# Stepwise mutation of a minibinder against a Rieske domain protein

Target, a Rieske domain-containing protein from Candidatus Marsarchaeota: MCTFVRVCSIDELEVDSPFHFERDGRHYIIVRKPYGVFALDGICTHEYAELWRGFVTDDVVTCPLHLSQFNIRTGEVVTPPAEQPLRVYSVEIRGGEVWADLG

Starting binder, a three-helix design of 66 residues: GLSPLEQLRALHREVVRAYRRYERAFARGQGEGSEASRAEIRAVARFNRHVKRHPAAFEALKRELQ

Modelled complex:
């Protein structure tokens, strides 16, 4: 079942700067790369740190607390101490607007 | 002075300290507009700049923290 919601204008996304989106008490990050836009859970699975306060290098987002790292394309853990992946959500660009399937 | 790894270690300790202050401020209702939030953002920015300049030191720091 698809539940696409409008997140932001693409122009609000700086490359490699995790963008915070909140909906219905859930938190997400949006990451823009030259080759695409990705949406993931925004809370680190280790100690629940806010990933939009971390940073992106290459294809990886780094949590600022204990430096757990997640692949932005797949959500898989790249670097511990996190052990559980982030959920990844489908993204569509519609007329310069970012839409994500959060449902 | 300090080697790239030693600098990165110290910068990361500042990030953690600032994040814990932000968490306490948030629990008191002060939110993302607070000085604690801005200070944490600045600490992460300093850390990230050093990571970009010294990727080998960052790999070493990650190994230390595992």
């Amino acid at each position: 079942m698809c539940t696409f919601v409008r997140v932001c204008s693409i122009d609000e996304l700086e490359v490699d700067s995790p963008f915070h989106f909140e909906r219905d008490g859930r938190h997400y990050i949006i990451v823009r790369k030259p080759y695409g836009v990705f949406a993931l859970d925004g809370i680190c699975t280790h100690e629940y740190a806010e990933l939009w306060r971390g940073f992106v290098t290459d294809d990886v987002v780094t949590c600022p607390l204990h430096l757990s790292q997640f692949n932005i394309r797949t959500g898989e853990v790249v670097t511990p101490p996190a052990e559980q992946p982030l959920r990844v959500y489908s993204v569509e660009i519609r007329g310069g607007e970012v839409w994500a399937d959060l449902g | 002075g300090l080697s790239p790894l030693e600098q990165l270690r110290a910068l990361h300790r500042e990030v953690v300290r600032a994040y814990r202050r932000y968490e306490r401020a948030f629990a008191r209702g002060q939110g993302e507009g607070s000085e604690a939030s801005r200070a944490e953002i600045r600490a992460v920015a300093r850390f990230n700049r050093h990571v970009k300049r010294h990727p080998a030191a960052f790999e070493a720091l990650k190994r230390e923290l595992q």

The site comprised target loop residues (Glu47, Ala49, Glu50, Pro64, Leu65, His66, Thr79, Pro80), helical Trp52 and Arg53, and strand residues including Phe55, Leu67 and Gln69. All structures and effects on binding were computed, not measured. Each step was compared with the reference, the best design up to that point.

## Step 1: E40F

Binder Glu40, in helix 2, lay against target Arg53 and formed a salt bridge with it. Incorporating E40F was predicted to reduce affinity sharply, and it was discarded. The complex could not be modelled reliably, so any explanation is tentative, but phenylalanine offers arginine neither a countercharge nor a hydrogen-bond acceptor.

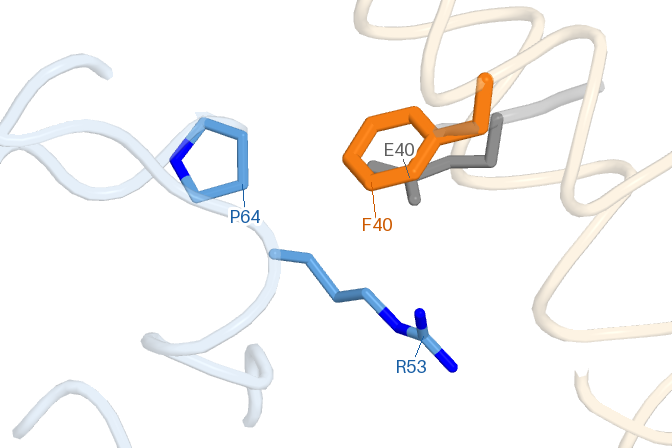
E40F beside target Arg53 and Pro64, with the old side chain gray, the new one orange and target residues blue. These views use one predicted model apiece and draw its polar contacts as dashes; only those that persist from model to model count as bonds in the text.

## Step 2: H12K

Binder His12, in helix 1, hydrogen-bonded to the backbone of target Pro64 and Leu65 and touched Leu67. The H12K variant gave a large predicted affinity loss and was dropped. Lysine still reached Leu67 but made no backbone hydrogen bonds, and binder Val51 and Leu61 lost their hydrophobic contacts. The compact imidazole probably suited this loop better than a flexible, charged chain.

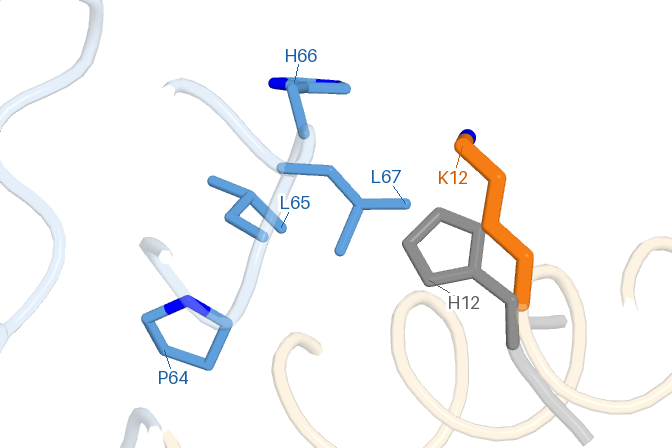
H12K with target Pro64, Leu65, His66 and Leu67.

## Step 3: I41S

Binder Ile41, in helix 2, only grazed target Arg53. According to the prediction, I41S bound about as well as the reference, which was retained. Serine was equally peripheral, suggesting that this position contributed little.

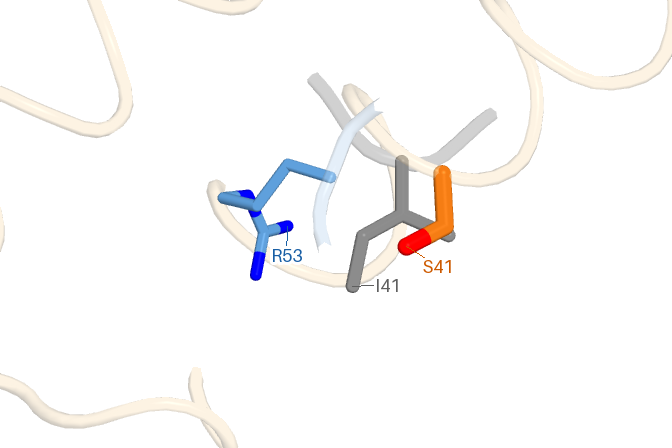
I41S near target Arg53.

## Step 4: K62R

Binder Lys62, in helix 3, contacted target Leu67, Gln69 and Thr79 and hydrogen-bonded to Gln69. Introducing K62R lowered computed affinity greatly, and it was rejected. Arginine kept these interactions and added a hydrogen bond to Thr79, so the contacts did not explain the loss.

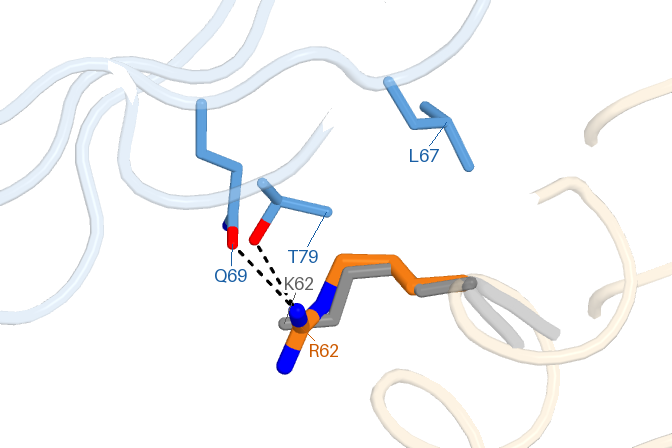
K62R with target Leu67, Gln69 and Thr79.

## Step 5: L65W

Binder Leu65, in helix 3, rested on target Leu67. The L65W variant showed approximate parity in predicted affinity and was not adopted. Tryptophan also reached target His66, while binder Glu32 lost its hydrogen bond to target Trp52. The larger ring apparently fitted without net benefit.

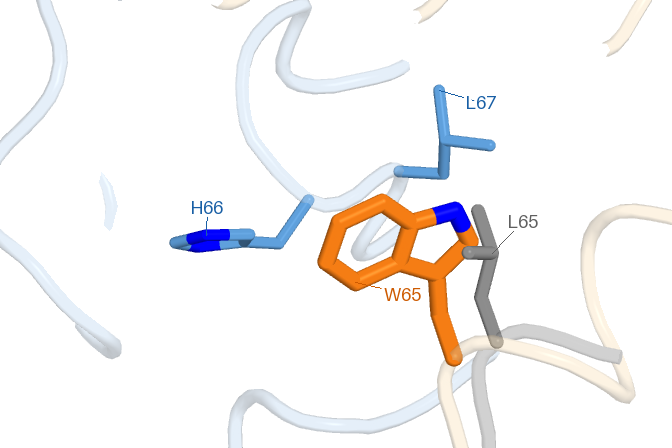
L65W with target His66 and Leu67.

## Step 6: Y19F

Binder Tyr19, in helix 1, packed against target Ala49, Pro64 and Leu65 and hydrogen-bonded to the backbone of Glu50. In the prediction, Y19F bound far worse than the reference and was discarded. Phenylalanine retained only the Leu65 contact, and binder Tyr22 lost its hold on Glu50. The missing hydroxyl had probably anchored the ring and helped position its neighbours.

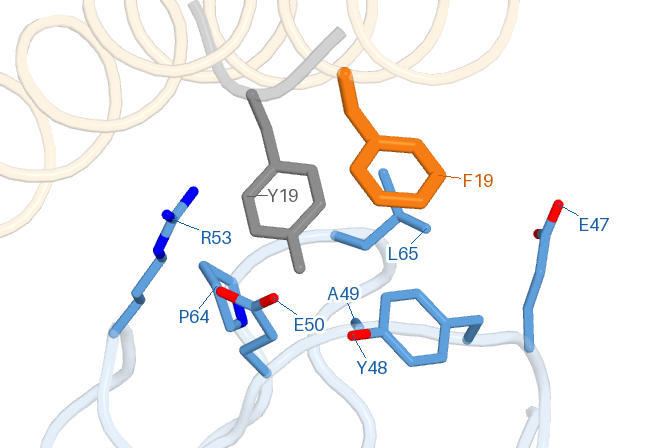
Y19F with surrounding target residues, including Ala49, Glu50, Pro64 and Leu65.

## Step 7: F26K

Binder Phe26, in helix 1, made no persistent contact with the target. Incorporating F26K boosted predicted affinity, and this variant became the reference. Lysine formed a salt bridge with target Glu50. It may also have offset the repulsion between that residue and nearby binder Glu32.

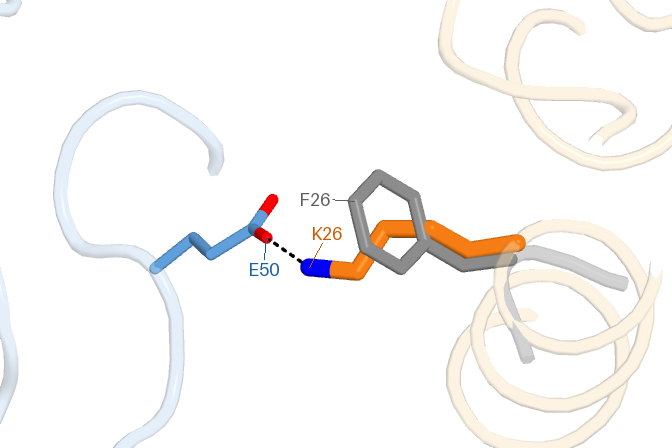
F26K beside target Glu50.

## Step 8: F47L/H50V

In binder helix 2, Phe47 touched target Phe55 and Leu67, whereas His50 had no lasting target contact. The F47L/H50V variant yielded a predicted affinity gain, and both mutations were carried forward. Leu47 touched only Phe55, Val50 stayed off the interface, and binder His12 lost its hydrogen bond to target Pro64 while keeping that to Leu65. These contacts did not account for the gain, and neither mutation could be credited alone.

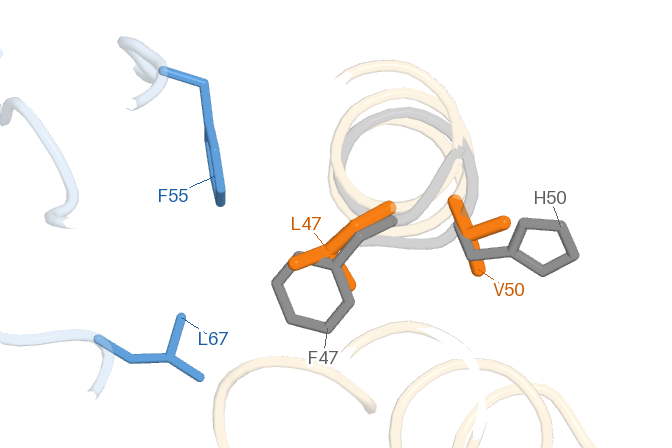
F47L/H50V with target Phe55 and Leu67.

## Step 9: A27R

Binder Ala27, in helix 1, did not consistently touch the target. The A27R variant was predicted to bind much like the reference and was left out. Arginine found no partner either, suggesting that added positive charge was of little use without an acidic residue in reach.

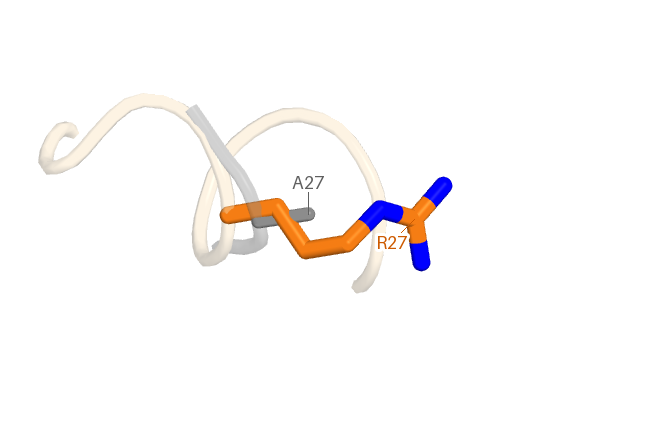
A27R, with no target residue close enough to be drawn.

## Step 10: K62L

In the current reference, binder Lys62 contacted target Gln69 and Thr79 and hydrogen-bonded to Gln69. Introducing K62L raised computed affinity, making this variant the new reference. Leucine gave up Gln69 and packed against Leu67 and Thr79. Considered alongside K62R, this suggested that the patch favored a compact nonpolar side chain over a long cation, even one that made hydrogen bonds.

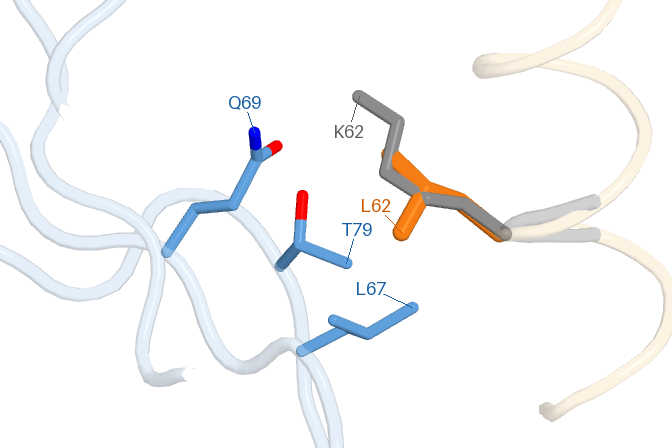
K62L with target Leu67, Gln69 and Thr79.

## Step 11: Y22K

Binder Tyr22, in helix 1, lay against target Glu50 and Arg53 and hydrogen-bonded to Glu50. The Y22K variant incurred a large predicted affinity loss and was rejected. Lysine formed a salt bridge with Glu50 but placed its charge beside Arg53, and the salt bridge from binder Arg20 to target Glu47 disappeared. Neutral tyrosine was probably better suited to lying between opposite charges.

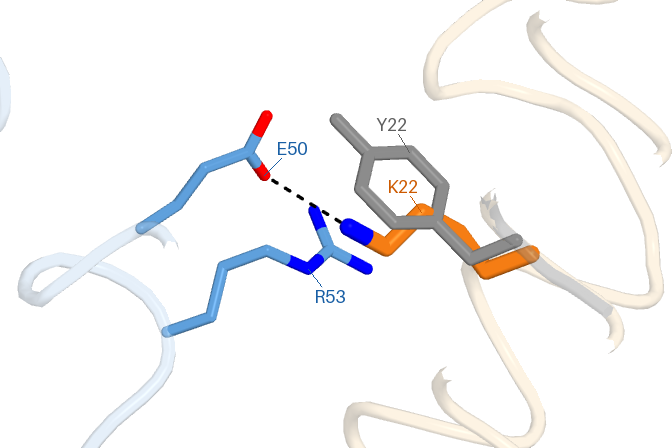
Y22K with target Glu50 and Arg53.

## Step 12: E40Q

Binder Glu40 still packed against target Arg53 and paired with its charge. According to the prediction, E40Q bound essentially no differently from the reference, so glutamate stayed. Glutamine kept the packing and hydrogen-bonded to Arg53, including its backbone. These bonds, unavailable to phenylalanine, may have compensated for the lost salt bridge.

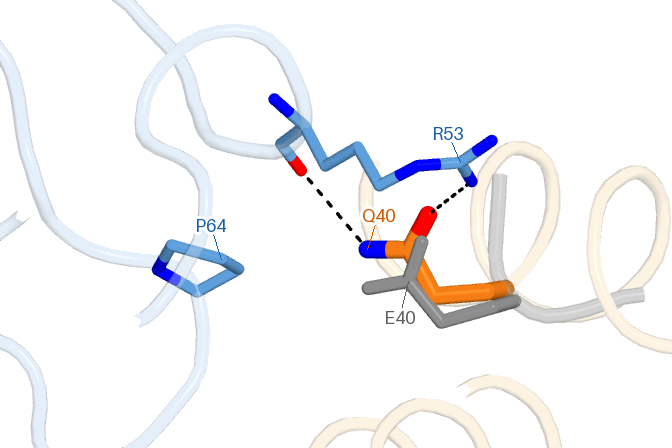
E40Q with target Arg53 and Pro64.

## Step 13: F58L

Binder Phe58, in helix 3, by now rested on target Phe55. Incorporating F58L left predicted affinity about the same, and it was not kept. Leucine merely brushed Phe55 and Gln69, implying that the aromatic contact was dispensable.

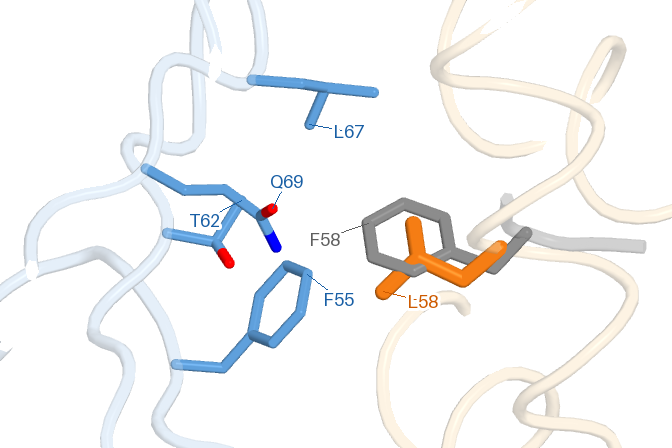
F58L with target Phe55, Thr62, Leu67 and Gln69.

## Step 14: Y19Q

Binder Tyr19 still spanned target Ala49, Pro64 and Leu65 and bonded to the Glu50 backbone. The Y19Q variant produced a large loss of computed affinity and was dropped. Glutamine touched only Leu65, and binder Arg20 lost its salt bridge to target Glu47. Since neither a bare ring nor a polar amide had substituted, the position probably needed both tyrosine's ring and its hydroxyl.

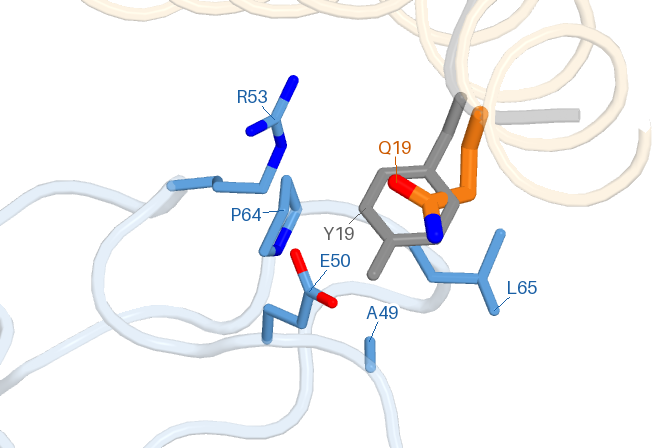
Y19Q with target Ala49, Glu50, Arg53, Pro64 and Leu65.

## Step 15: R20V/E40M

Binder Arg20, in helix 1, formed a salt bridge with target Glu47 and touched Leu65, while binder Glu40 paired with target Arg53. The R20V/E40M variant was predicted to bind far worse than the reference and was discarded. Valine made no stable target contact, methionine only packed against Arg53, and binder Ser37 lost its backbone hydrogen bond to that arginine. Removing both salt bridges plausibly caused the loss, although the share due to each mutation was unresolved.

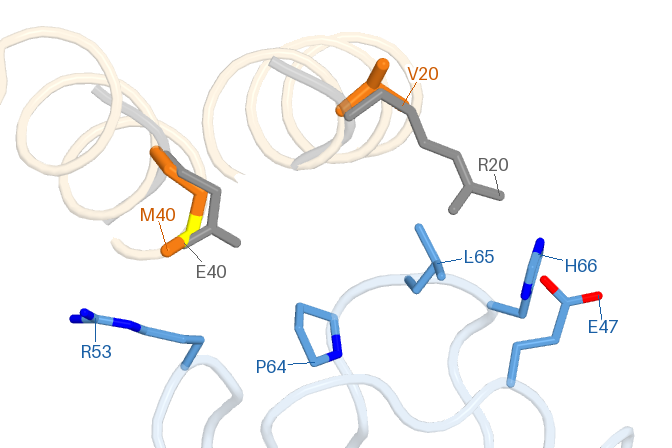
R20V/E40M with target Glu47, Arg53, Pro64, Leu65 and His66.

## Step 16: L47V

Binder Leu47, introduced in step 8, touched target Phe55. Incorporating L47V scarcely altered predicted affinity, and leucine was retained. Valine preserved the contact, suggesting that either aliphatic side chain was sufficient.

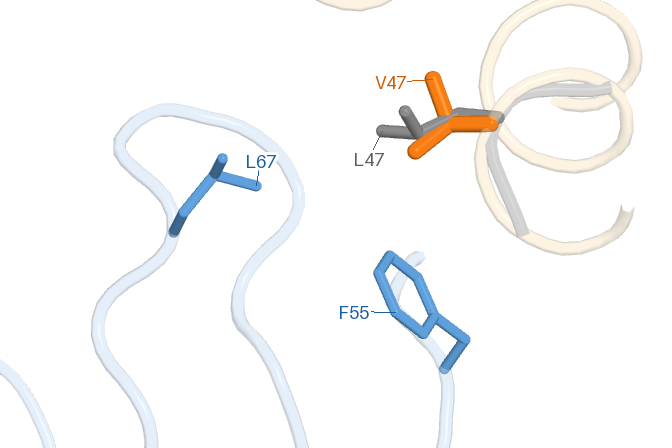
L47V with target Phe55 and Leu67.

## Step 17: S37E

Binder Ser37, in helix 2, made hydrogen bonds to target Arg53, including through backbone. The S37E variant gave a predicted affinity loss and was rejected. Glutamate replaced those bonds with packing and a salt bridge, while binder Tyr22 stopped packing against target Glu50. The small serine may have allowed a close fit that the added charge pair could not make up for.

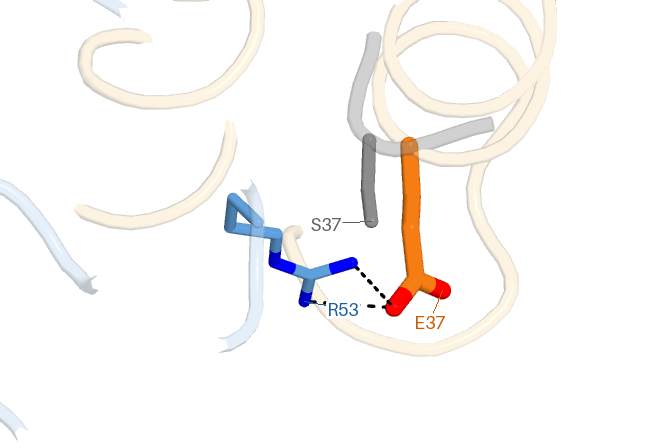
S37E beside target Arg53.

## Final design

The best design was the step 10 variant, carrying F26K/F47L/H50V/K62L. It was predicted to bind far better than the starting design, through a confidently modelled interface.

Final sequence: GLSPLEQLRALHREVVRAYRRYERAKARGQGEGSEASRAEIRAVARLNRVVKRHPAAFEALLRELQ

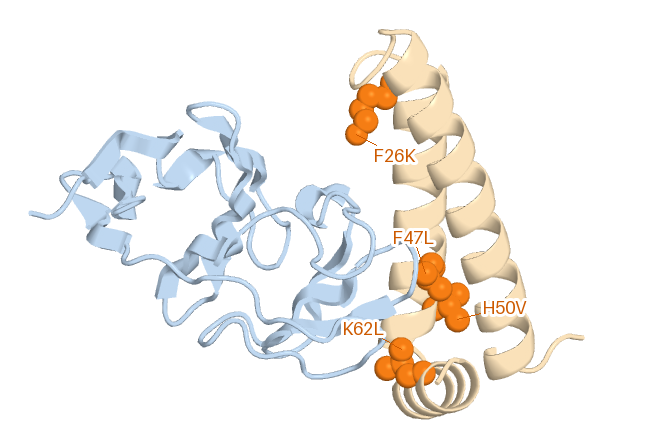
The final complex, with the target pale blue, the binder pale orange and side chains that differ from the start as orange spheres.

## What the target wants from a binder

The predictions favored a precise polar fit along binder helix 1: histidine at 12 for the target Leu65 backbone, tyrosine at 19 for Pro64 and the Glu50 backbone, and tyrosine at 22 between Glu50 and Arg53. Lysine at 26 supplied a useful countercharge to Glu50. Arginine at 20 paired with Glu47, although its contribution was never isolated. Around target Arg53, the predictions favored serine at binder position 37 and a hydrogen-bond acceptor, glutamate or glutamine, at 40.

The nonpolar surface of target Phe55, Leu67 and Thr79 was well served by aliphatic side chains, particularly leucine at binder position 62. Positions 47, 58 and 65 tolerated the hydrophobic exchanges tried, and the mutations at 27 and 41 made little difference.

The predictions argued against replacing Tyr19, and against lysine at 12 or 22, glutamate at 37, phenylalanine at 40, arginine at 62, and removing the charges at 20 and 40 together. A new salt bridge helped where it filled an unused position, but not where it displaced an existing hydrogen-bonded fit.